Researcher: The target is an OmpA-like domain-containing protein from an Ignavibacteriota bacterium.

Target sequence: MYVVGHTDMTGGFEYNVGLSLKRAHAVVKALVNEYDIVAERLAGKGAGPLCPVGSNKNENGRKLNRRVELVEM

Starting nanobody, numbered sequentially like the target: QVQLAESGGGLVQAGGSLRLSCAASGRTFSIDFVGWFRQAPGKERDFVAGILLSSDRTYYADSVKGRFTITRDNYKNTLYLQMDSLKPEDTAVYYCKGLLLSDDSPDVSFVWGQGTLVTVSS

The predicted pose of the binder on its target:
């Protein structure tokens, strides 16, 4: 199971790929350490800005893009 | 700013049911995960159940699986914990804890509610 970080399109692409990966790792760490979730296979991945769910043309859409998702393989 | 407020606690007989609410206000779009914790007198605060809001994936401590259920109302920004088949050992102050994403950094932060007391009498 993957925890996938996402960003909006503000800023540079490579920065956002890095940010999304670090975001995924921070969420995985928090779920394990702060919420006692025992997950046999949580792997953090970063998708950067490539998978928007809202418009990047306005702040309401960008808020929706700044997220973490759980993806089954 | 995000605030969480719990409600719905009270006194119930063993085998009974309660539904707790965790209402979120403020910058609620930044909340990525919400968990319920409980703290019995003289004990540490323990994880009970949680939900990842982007996927509705739920998690339960073994001690509550099959008895407790998380649901949510996105229109009200409210999370519910349905507690069935309650036991005296479920007596505790119940808290919700939100995991918050930052807009432009990988940092995460947390917010706690004030707690709601659940007492299960035998």
């Amino acid at each position: 199971m993957y925890v996938v970080g996402h960003t909006d399109m503000t800023g540079g692409f490579e920065y956002n790929v890095g940010l999304s990966l670090k975001r995924a790792h921070a969420v995985v760490k928090a779920l394990v350490n702060e919420y006692d979730i025992v997950a046999e296979r949580l792997a953090g991945k970063g998708a950067g800005p490539l998978c928007p769910v809202g418009s990047n043309k306005n702040e309401n859409g960008r808020k929706l893009n700044r997220r973490v998702e759980l993806v089954e393989m | 700013q995000v605030q969480l407020a719990e409600s719905g606690g009270g006194l119930v007989q063993a085998g009974g049911s309660l539904r707790l609410s965790c209402a979120a206000s403020g910058r609620t779009f930044s909340i990525d995960f919400v968990g319920w914790f409980r703290q019995a007198p003289g004990k540490e605060r323990d994880f009970v159940a949680g939900i990842l809001l982007s996927s509705d994936r739920t998690y339960y401590a073994d001690s509550v699986k099959g008895r407790f259920t998380i649901t949510r109302d996105n229109y009200k920004n409210t999370l519910y914990l349905q507690m069935d088949s309650l036991k005296p050992e479920d007596t505790a102050v119940y808290y919700c804890k939100g995991l918050l994403l930052s807009d432009d950094s990988p940092d995460v932060s947390f917010v706690w509610g004030q707690g709601t007391l659940v007492t299960v009498s035998s």

Modeller: The structures and all shifts in binding come from computation, not measurement.

Researcher: The first trial is D32Y+L52R+S54G. In CDR1, D32 grazes the target's V27 and V68. In CDR2, L52 rests on target L70, while S54 lies against E69 and hydrogen-bonds to the V68 backbone. What happens?

Modeller: Predicted affinity falls sharply, and the variant has no reliable placement. Crowding by tyrosine, a charge beside a hydrophobic strand residue or a lost hydrogen bond could each contribute. The starting design remains the incumbent.

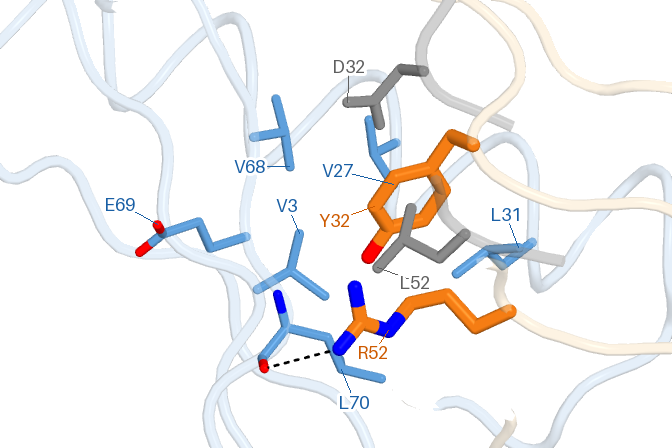
Binder mutations D32Y and L52R near target V27, V68 and L70, with old side chains gray, new ones orange and target residues blue. Dashes in these pictures mark polar contacts in a single prediction; a bond that most other predictions lack is treated as absent in the text.

Researcher: What about Y59N+G98R+P106M? Y59 in CDR2 touches target I37. In CDR3, G98 skims target Y35 and P106 sits against L19 and K22.

Modeller: Again predicted affinity falls a long way, with no trustworthy pose. Replacing both a glycine and a proline may reshape CDR3, though the loss of the aromatic ring at 59 could also matter.

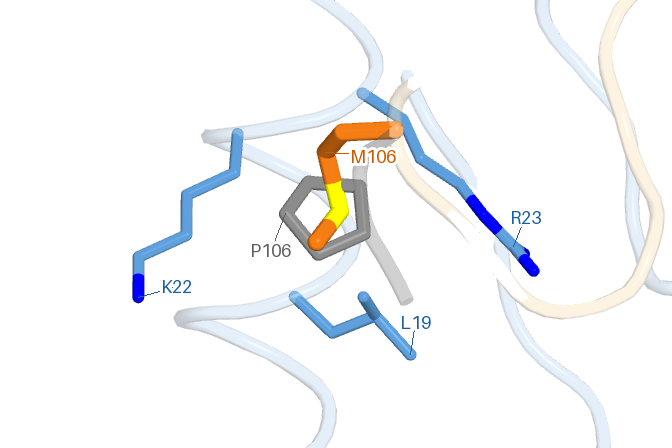
Binder P106M beside target L19, K22 and R23.

Researcher: Next is R27Q+D104Y. R27 in CDR1 lies near the target's like-charged R66, and D104 in CDR3 hydrogen-bonds through its backbone to target Y15.

Modeller: Predicted affinity rises, making this the incumbent. Y104 keeps the backbone bond and adds both packing and hydrogen bonds with target loop residues D8, T10 and R66. Q27 makes no lasting contact. Tyrosine's broad ring and hydroxyl seem suited to that polar patch, but removing a repulsion at 27 may also help.

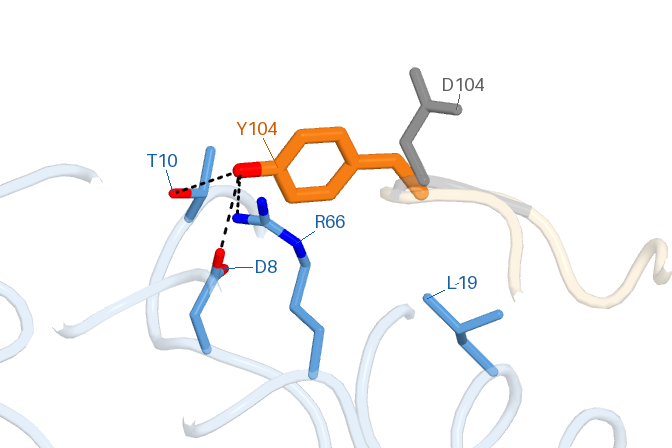
Binder D104Y with target D8, T10, L19 and R66.

Researcher: And S54G+L99V? S54 bonds to the target's V68 backbone. L99 in CDR3 nestles against target A30 and Y35, with a backbone hydrogen bond to Y35.

Modeller: The binder docks differently and predicted affinity falls. V99 now meets target L50, while G54 brushes Y2 and M73. Shorter side chains may hold the original site less well, so the incumbent stays.

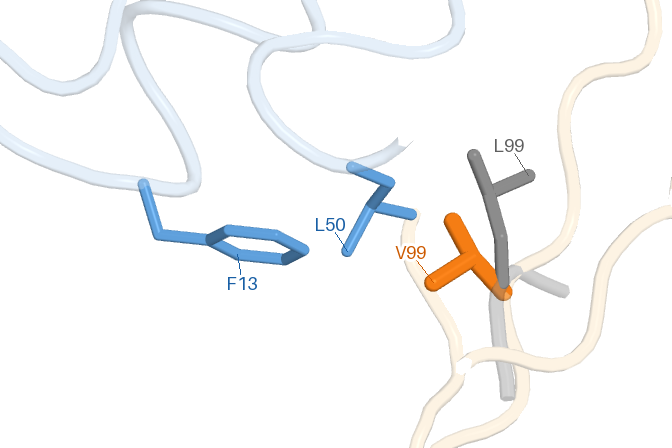
Binder L99V near target F13 and L50, with the old binder laid onto the new pose.

Researcher: How does S55D+D103N fare? S55 in CDR2 has no stable contact. D103 in CDR3 forms a salt bridge with target R66 and a backbone bond to R23, but sits near the acidic E59.

Modeller: This pair is carried forward, as predicted affinity rises. D55 hydrogen-bonds to the target's L70 backbone. N103 keeps the R23 bond and hydrogen-bonds to R66, plausibly avoiding repulsion from E59. Binder D32, L52 and S54 also gain contacts along the target's R67 to E69 strand. Either mutation could account for the gain.

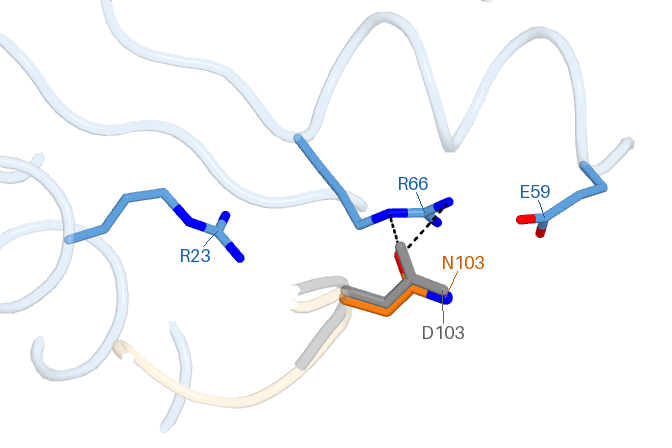
Binder D103N among target R23, E59 and R66.

Researcher: Now Q27R+S30R+D32S, all in CDR1. Neither Q27 nor S30 holds a contact, while D32 bonds to the target's V68 backbone.

Modeller: Predicted affinity rises, and this becomes the incumbent. Neither arginine engages the target steadily, and S32 only grazes V68. Binder L99 gains target V27, but D55 loses its backbone bond and S54 leaves R67. The contacts don't clearly explain the result, though shedding a charge near hydrophobic residues might help.

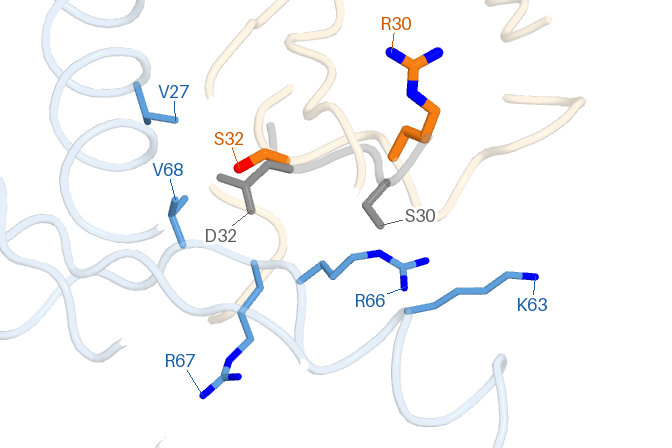
Binder D32S and S30R with target V27, K63, R66, R67 and V68.

Researcher: Consider R57I+K97L. R57 in CDR2 lies across target M1 and L70 and pairs with E72. K97 in CDR3 forms a salt bridge with target E34, bonds to its backbone, and meets Y35 through packing and a backbone hydrogen bond.

Modeller: There is a steep fall in predicted affinity, and no dependable pose. Hydrophobic side chains cannot replace either salt bridge, which is a likely cause, although the two losses can't be separated.

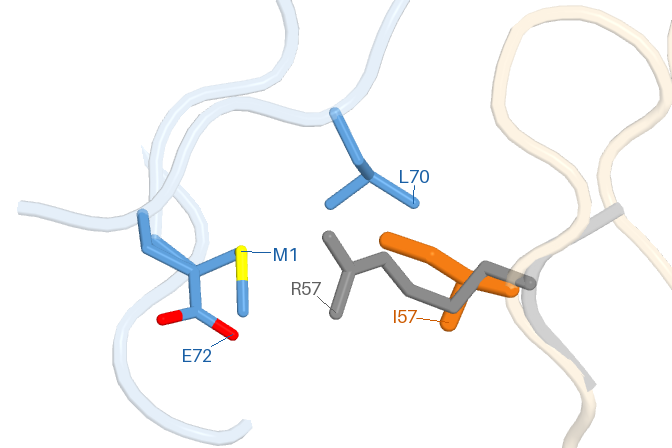
Binder R57I near target M1, L70 and E72, with the variant laid onto the earlier design's pose.

Researcher: What does L101V+N103D do? L101 in CDR3 leans on target R23 and R67, and N103 hydrogen-bonds to R23 and R66.

Modeller: Predicted affinity falls heavily. V101 only skims its neighbours, and D103 regains the R66 salt bridge but loses the backbone bond to R23. Binder V108 picks up target A26, while F47, L52 and Y59 each lose some packing. Valine may be too short to reach the arginines' hydrocarbon stems, and the restored charge may add to the cost.

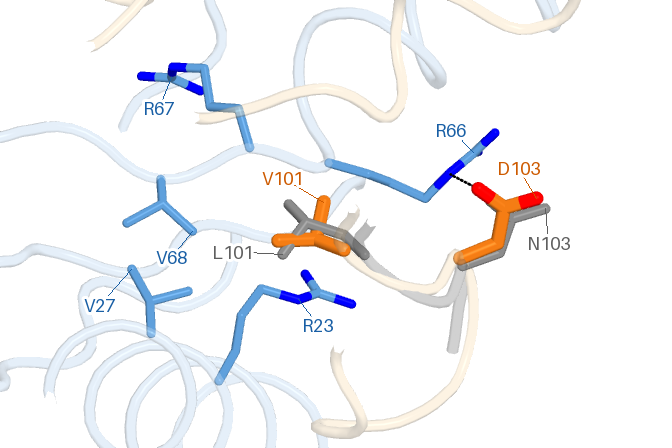
Binder L101V and N103D with target R23, V27, R66, R67 and V68.

Researcher: Then L99V+Y104R? L99 touches target V27, A30 and Y35, and Y104 engages D8, T10, Y15 and R66.

Modeller: No convincing complex emerges, and predicted affinity falls drastically. Valine shortens a hydrophobic anchor, while arginine could be repelled by target R66. Both trials containing L99V fare poorly, but neither isolates it.

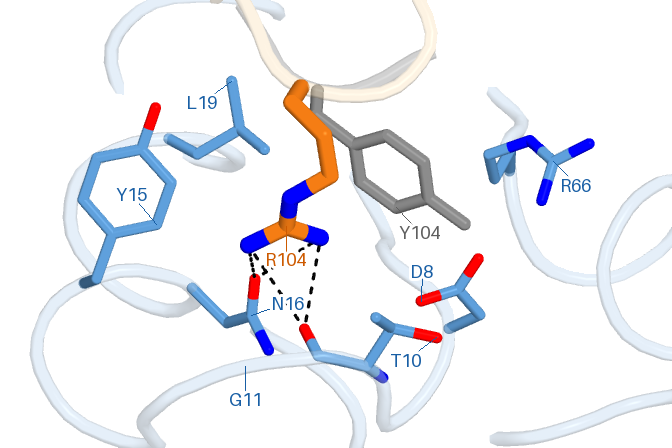
Binder Y104R with target residues including D8, T10, Y15 and R66.

Researcher: Take L53M alone. L53 in CDR2 has no persistent target contact.

Modeller: Predicted affinity is essentially unchanged, so the incumbent stands. M53 is just as uninvolved, which probably explains the tolerance. Framework F47 loses contact with target I37 at no evident cost.

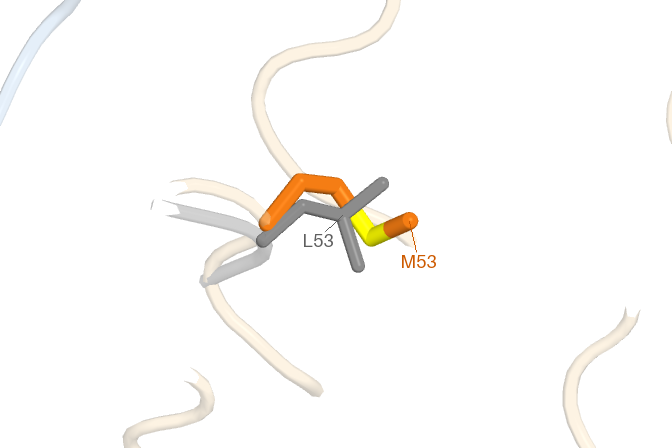
Binder L53M, with no target residue close enough to draw.

Researcher: And F29W? This CDR1 phenylalanine rests against the target's helical K63.

Modeller: Predicted affinity holds about level, and the mutation is not kept. W29 meets the same lysine, so the larger ring apparently finds nothing more to cover.

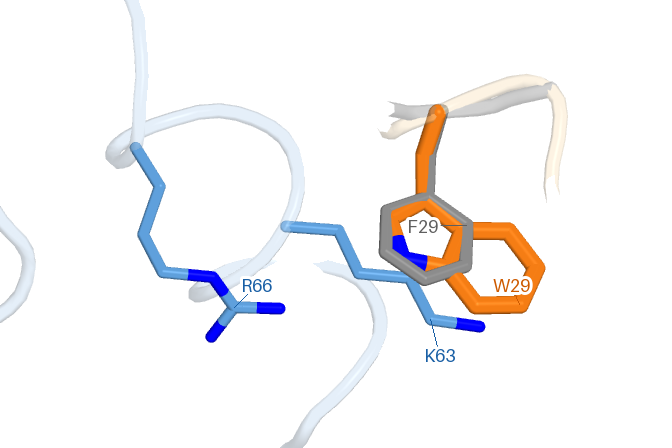
Binder F29W beside target K63 and R66.

Researcher: What of S54P? The serine hydrogen-bonds to the target's V68 backbone.

Modeller: Predicted affinity rises, giving a new incumbent. P54 only brushes V68 and E69, but neighbouring D55 now lies against target E69 and recovers its bond to the L70 backbone. Proline may stiffen the CDR2 turn in a shape that positions D55. The gain comes despite binder R57 losing its E72 salt bridge, L52 leaving E69 and Y59 leaving L70.

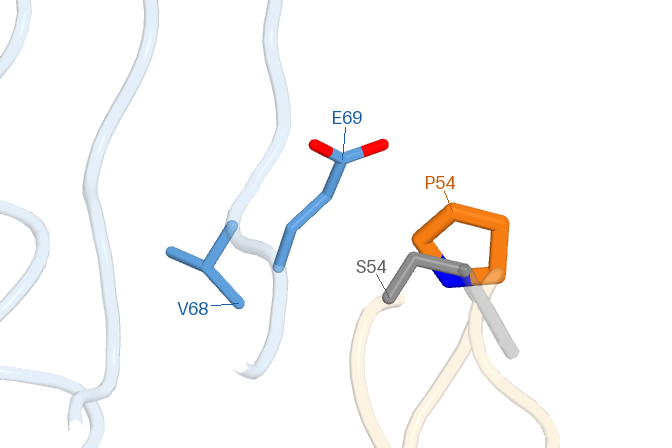
Binder S54P beside target V68 and E69.

Researcher: Next comes P54V+F110Y. P54 lightly touches target V68 and E69, and F110 in CDR3 sits against A30, E34 and Y35.

Modeller: Predicted affinity falls by a wide margin. V54 contacts E69, but binder D55 loses its E69 contact and L70 backbone bond. Y110 keeps A30 and E34 but leaves Y35. The turn may have relaxed, and the added hydroxyl may fit poorly against the helix.

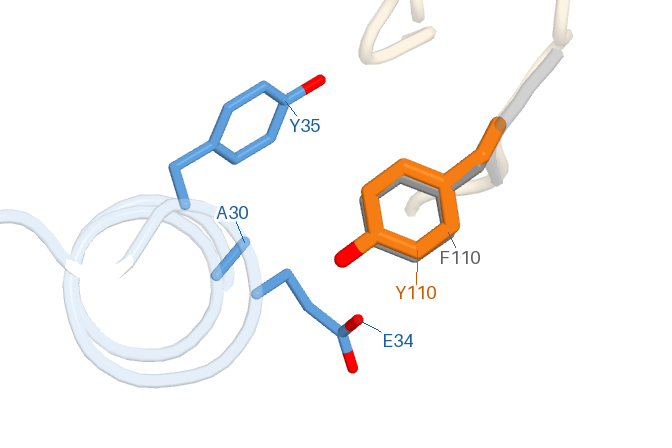
Binder F110Y with target A30, E34 and Y35.

Researcher: Suppose two earlier residues return, with P54S+N103D. P54 skirts the target strand, while N103 bonds to target R23 and R66.

Modeller: Predicted affinity falls, so the incumbent is retained. S54 recovers its V68 bond, and the salt bridges from binder D103 to R66 and binder R57 to E72 return. Yet D55 again loses the same strand contacts. This fits proline positioning D55, and shows that extra salt bridges need not improve a design.

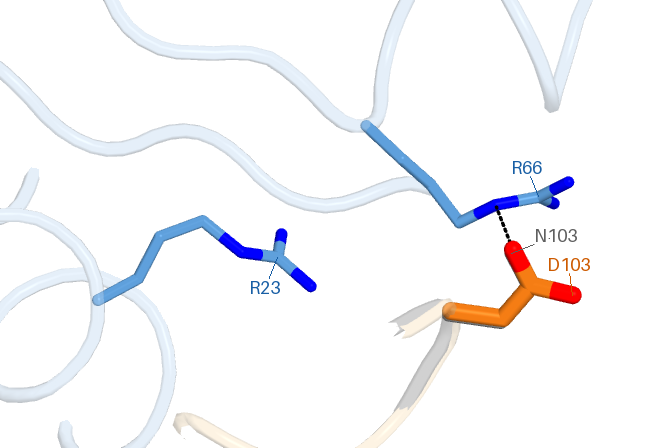
Binder N103D with target R23 and R66.

Researcher: How about F29E+R57L? F29 touches target K63, and R57 stretches over M1 and L70.

Modeller: Here predicted affinity falls. E29 still touches K63 but forms no salt bridge, and L57 keeps L70 while losing M1. The aromatic face, the arginine's reach or both seem worth more than their replacements.

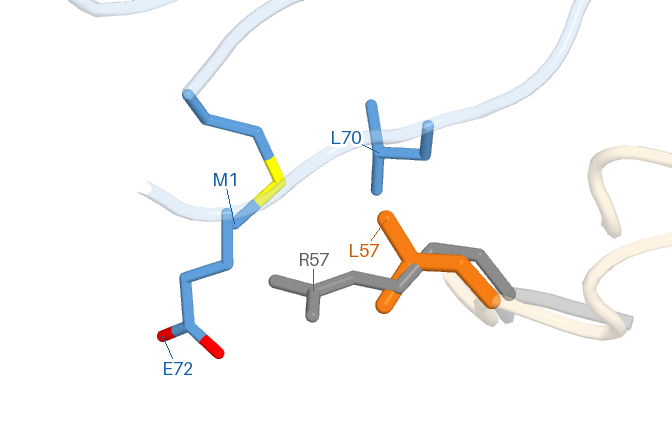
Binder R57L with target M1, L70 and E72.

Researcher: Now D55L+G98S+Y104P. D55 touches target L70 and bonds to its backbone, while lying against the like-charged E69. G98 grazes target Y35, and Y104 bonds to D8, T10, Y15 and R66.

Modeller: Predicted affinity falls severely, with no credible binding pose. Leucine cannot hydrogen-bond through its side chain, and proline lacks both tyrosine's hydroxyl and a backbone NH. Serine may also crowd position 98. Any of these could be responsible.

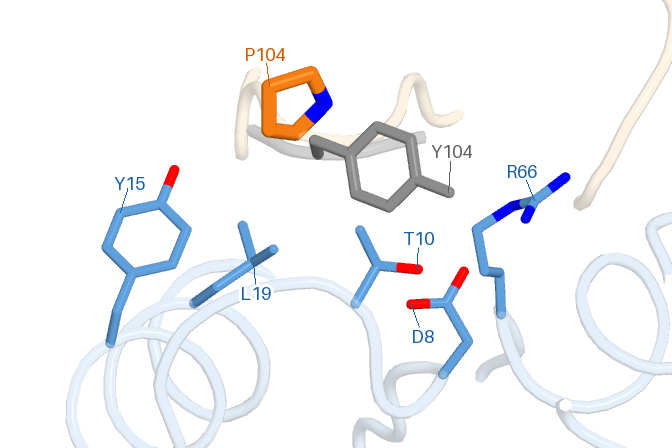
Binder Y104P with target D8, T10, Y15, L19 and R66.

Researcher: What happens with F33I+S102G? F33 in CDR1 covers target L31, Y35 and I37, and S102 in CDR3 makes a backbone bond to R23.

Modeller: The fall in predicted affinity is large. G102 keeps that bond, but I33 no longer reaches I37. Binder L99 loses target V27 and A30, and Y104 loses its T10 hydrogen bond. New contacts from binder F37, F47 and P54 don't compensate. A smaller hydrophobic side chain and a looser CDR3 may both unsettle the fit.

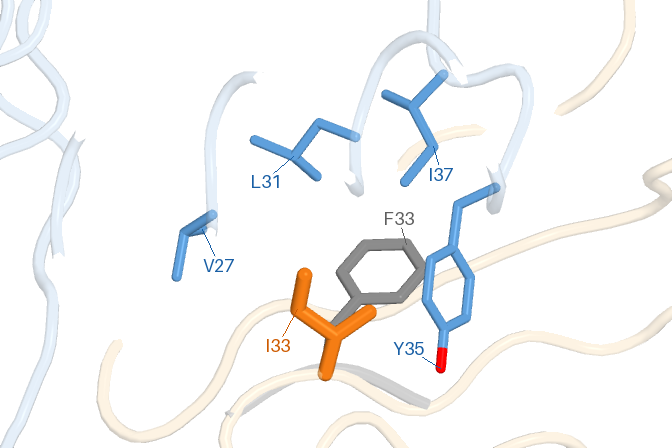
Binder F33I with target V27, L31, Y35 and I37.

Researcher: Which design is best overall?

Modeller: The incumbent from the S54P trial, carrying S30R+D32S+S54P+S55D+D103N+D104Y, with position 27 back to arginine. Its predicted affinity is far above the starting design's, and its interface is modelled with confidence.

Final sequence: QVQLAESGGGLVQAGGSLRLSCAASGRTFRISFVGWFRQAPGKERDFVAGILLPDDRTYYADSVKGRFTITRDNYKNTLYLQMDSLKPEDTAVYYCKGLLLSNYSPDVSFVWGQGTLVTVSS

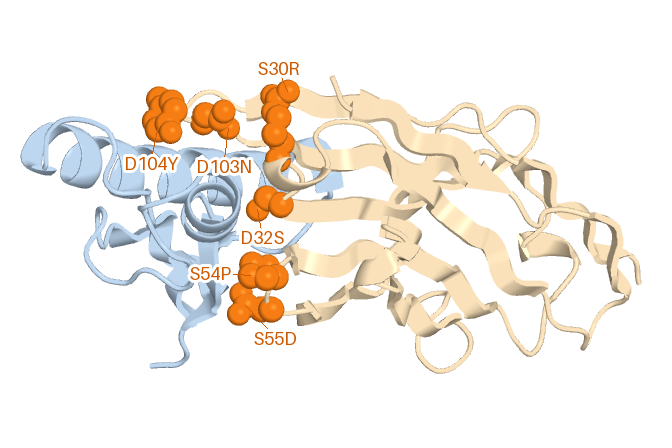
The final complex, with the target pale blue, the binder pale orange and side chains that differ from the start as orange spheres.

Researcher: So what does this target want from a binder?

Modeller: The predictions favor full-sized hydrophobic side chains over the target's V27, A30, L31, Y35 and I37. Binder F33, L99 and F110 supply them, supported by F37, F47 and Y59, with K97 pairing with target E34 alongside.

Around target R23 and R66, they favor leucine at binder 101, a neutral amide at 103 and a tyrosine at 104 reaching D8 and T10, with P106 against the helix. Along the target's V68 to L70 strand, they favor proline at binder 54, the backbone-bonding D55 and a long arginine at 57. Either aromatic tried at 29 serves, and 53 tolerates methionine.

The predictions argue against shrinking the hydrophobic anchors, replacing G98, stripping the charge from K97 or restoring aspartate at 103 for its salt bridge. Those cautions come from combined mutations, so each is less certain than the preference for P54, which a single mutation supports.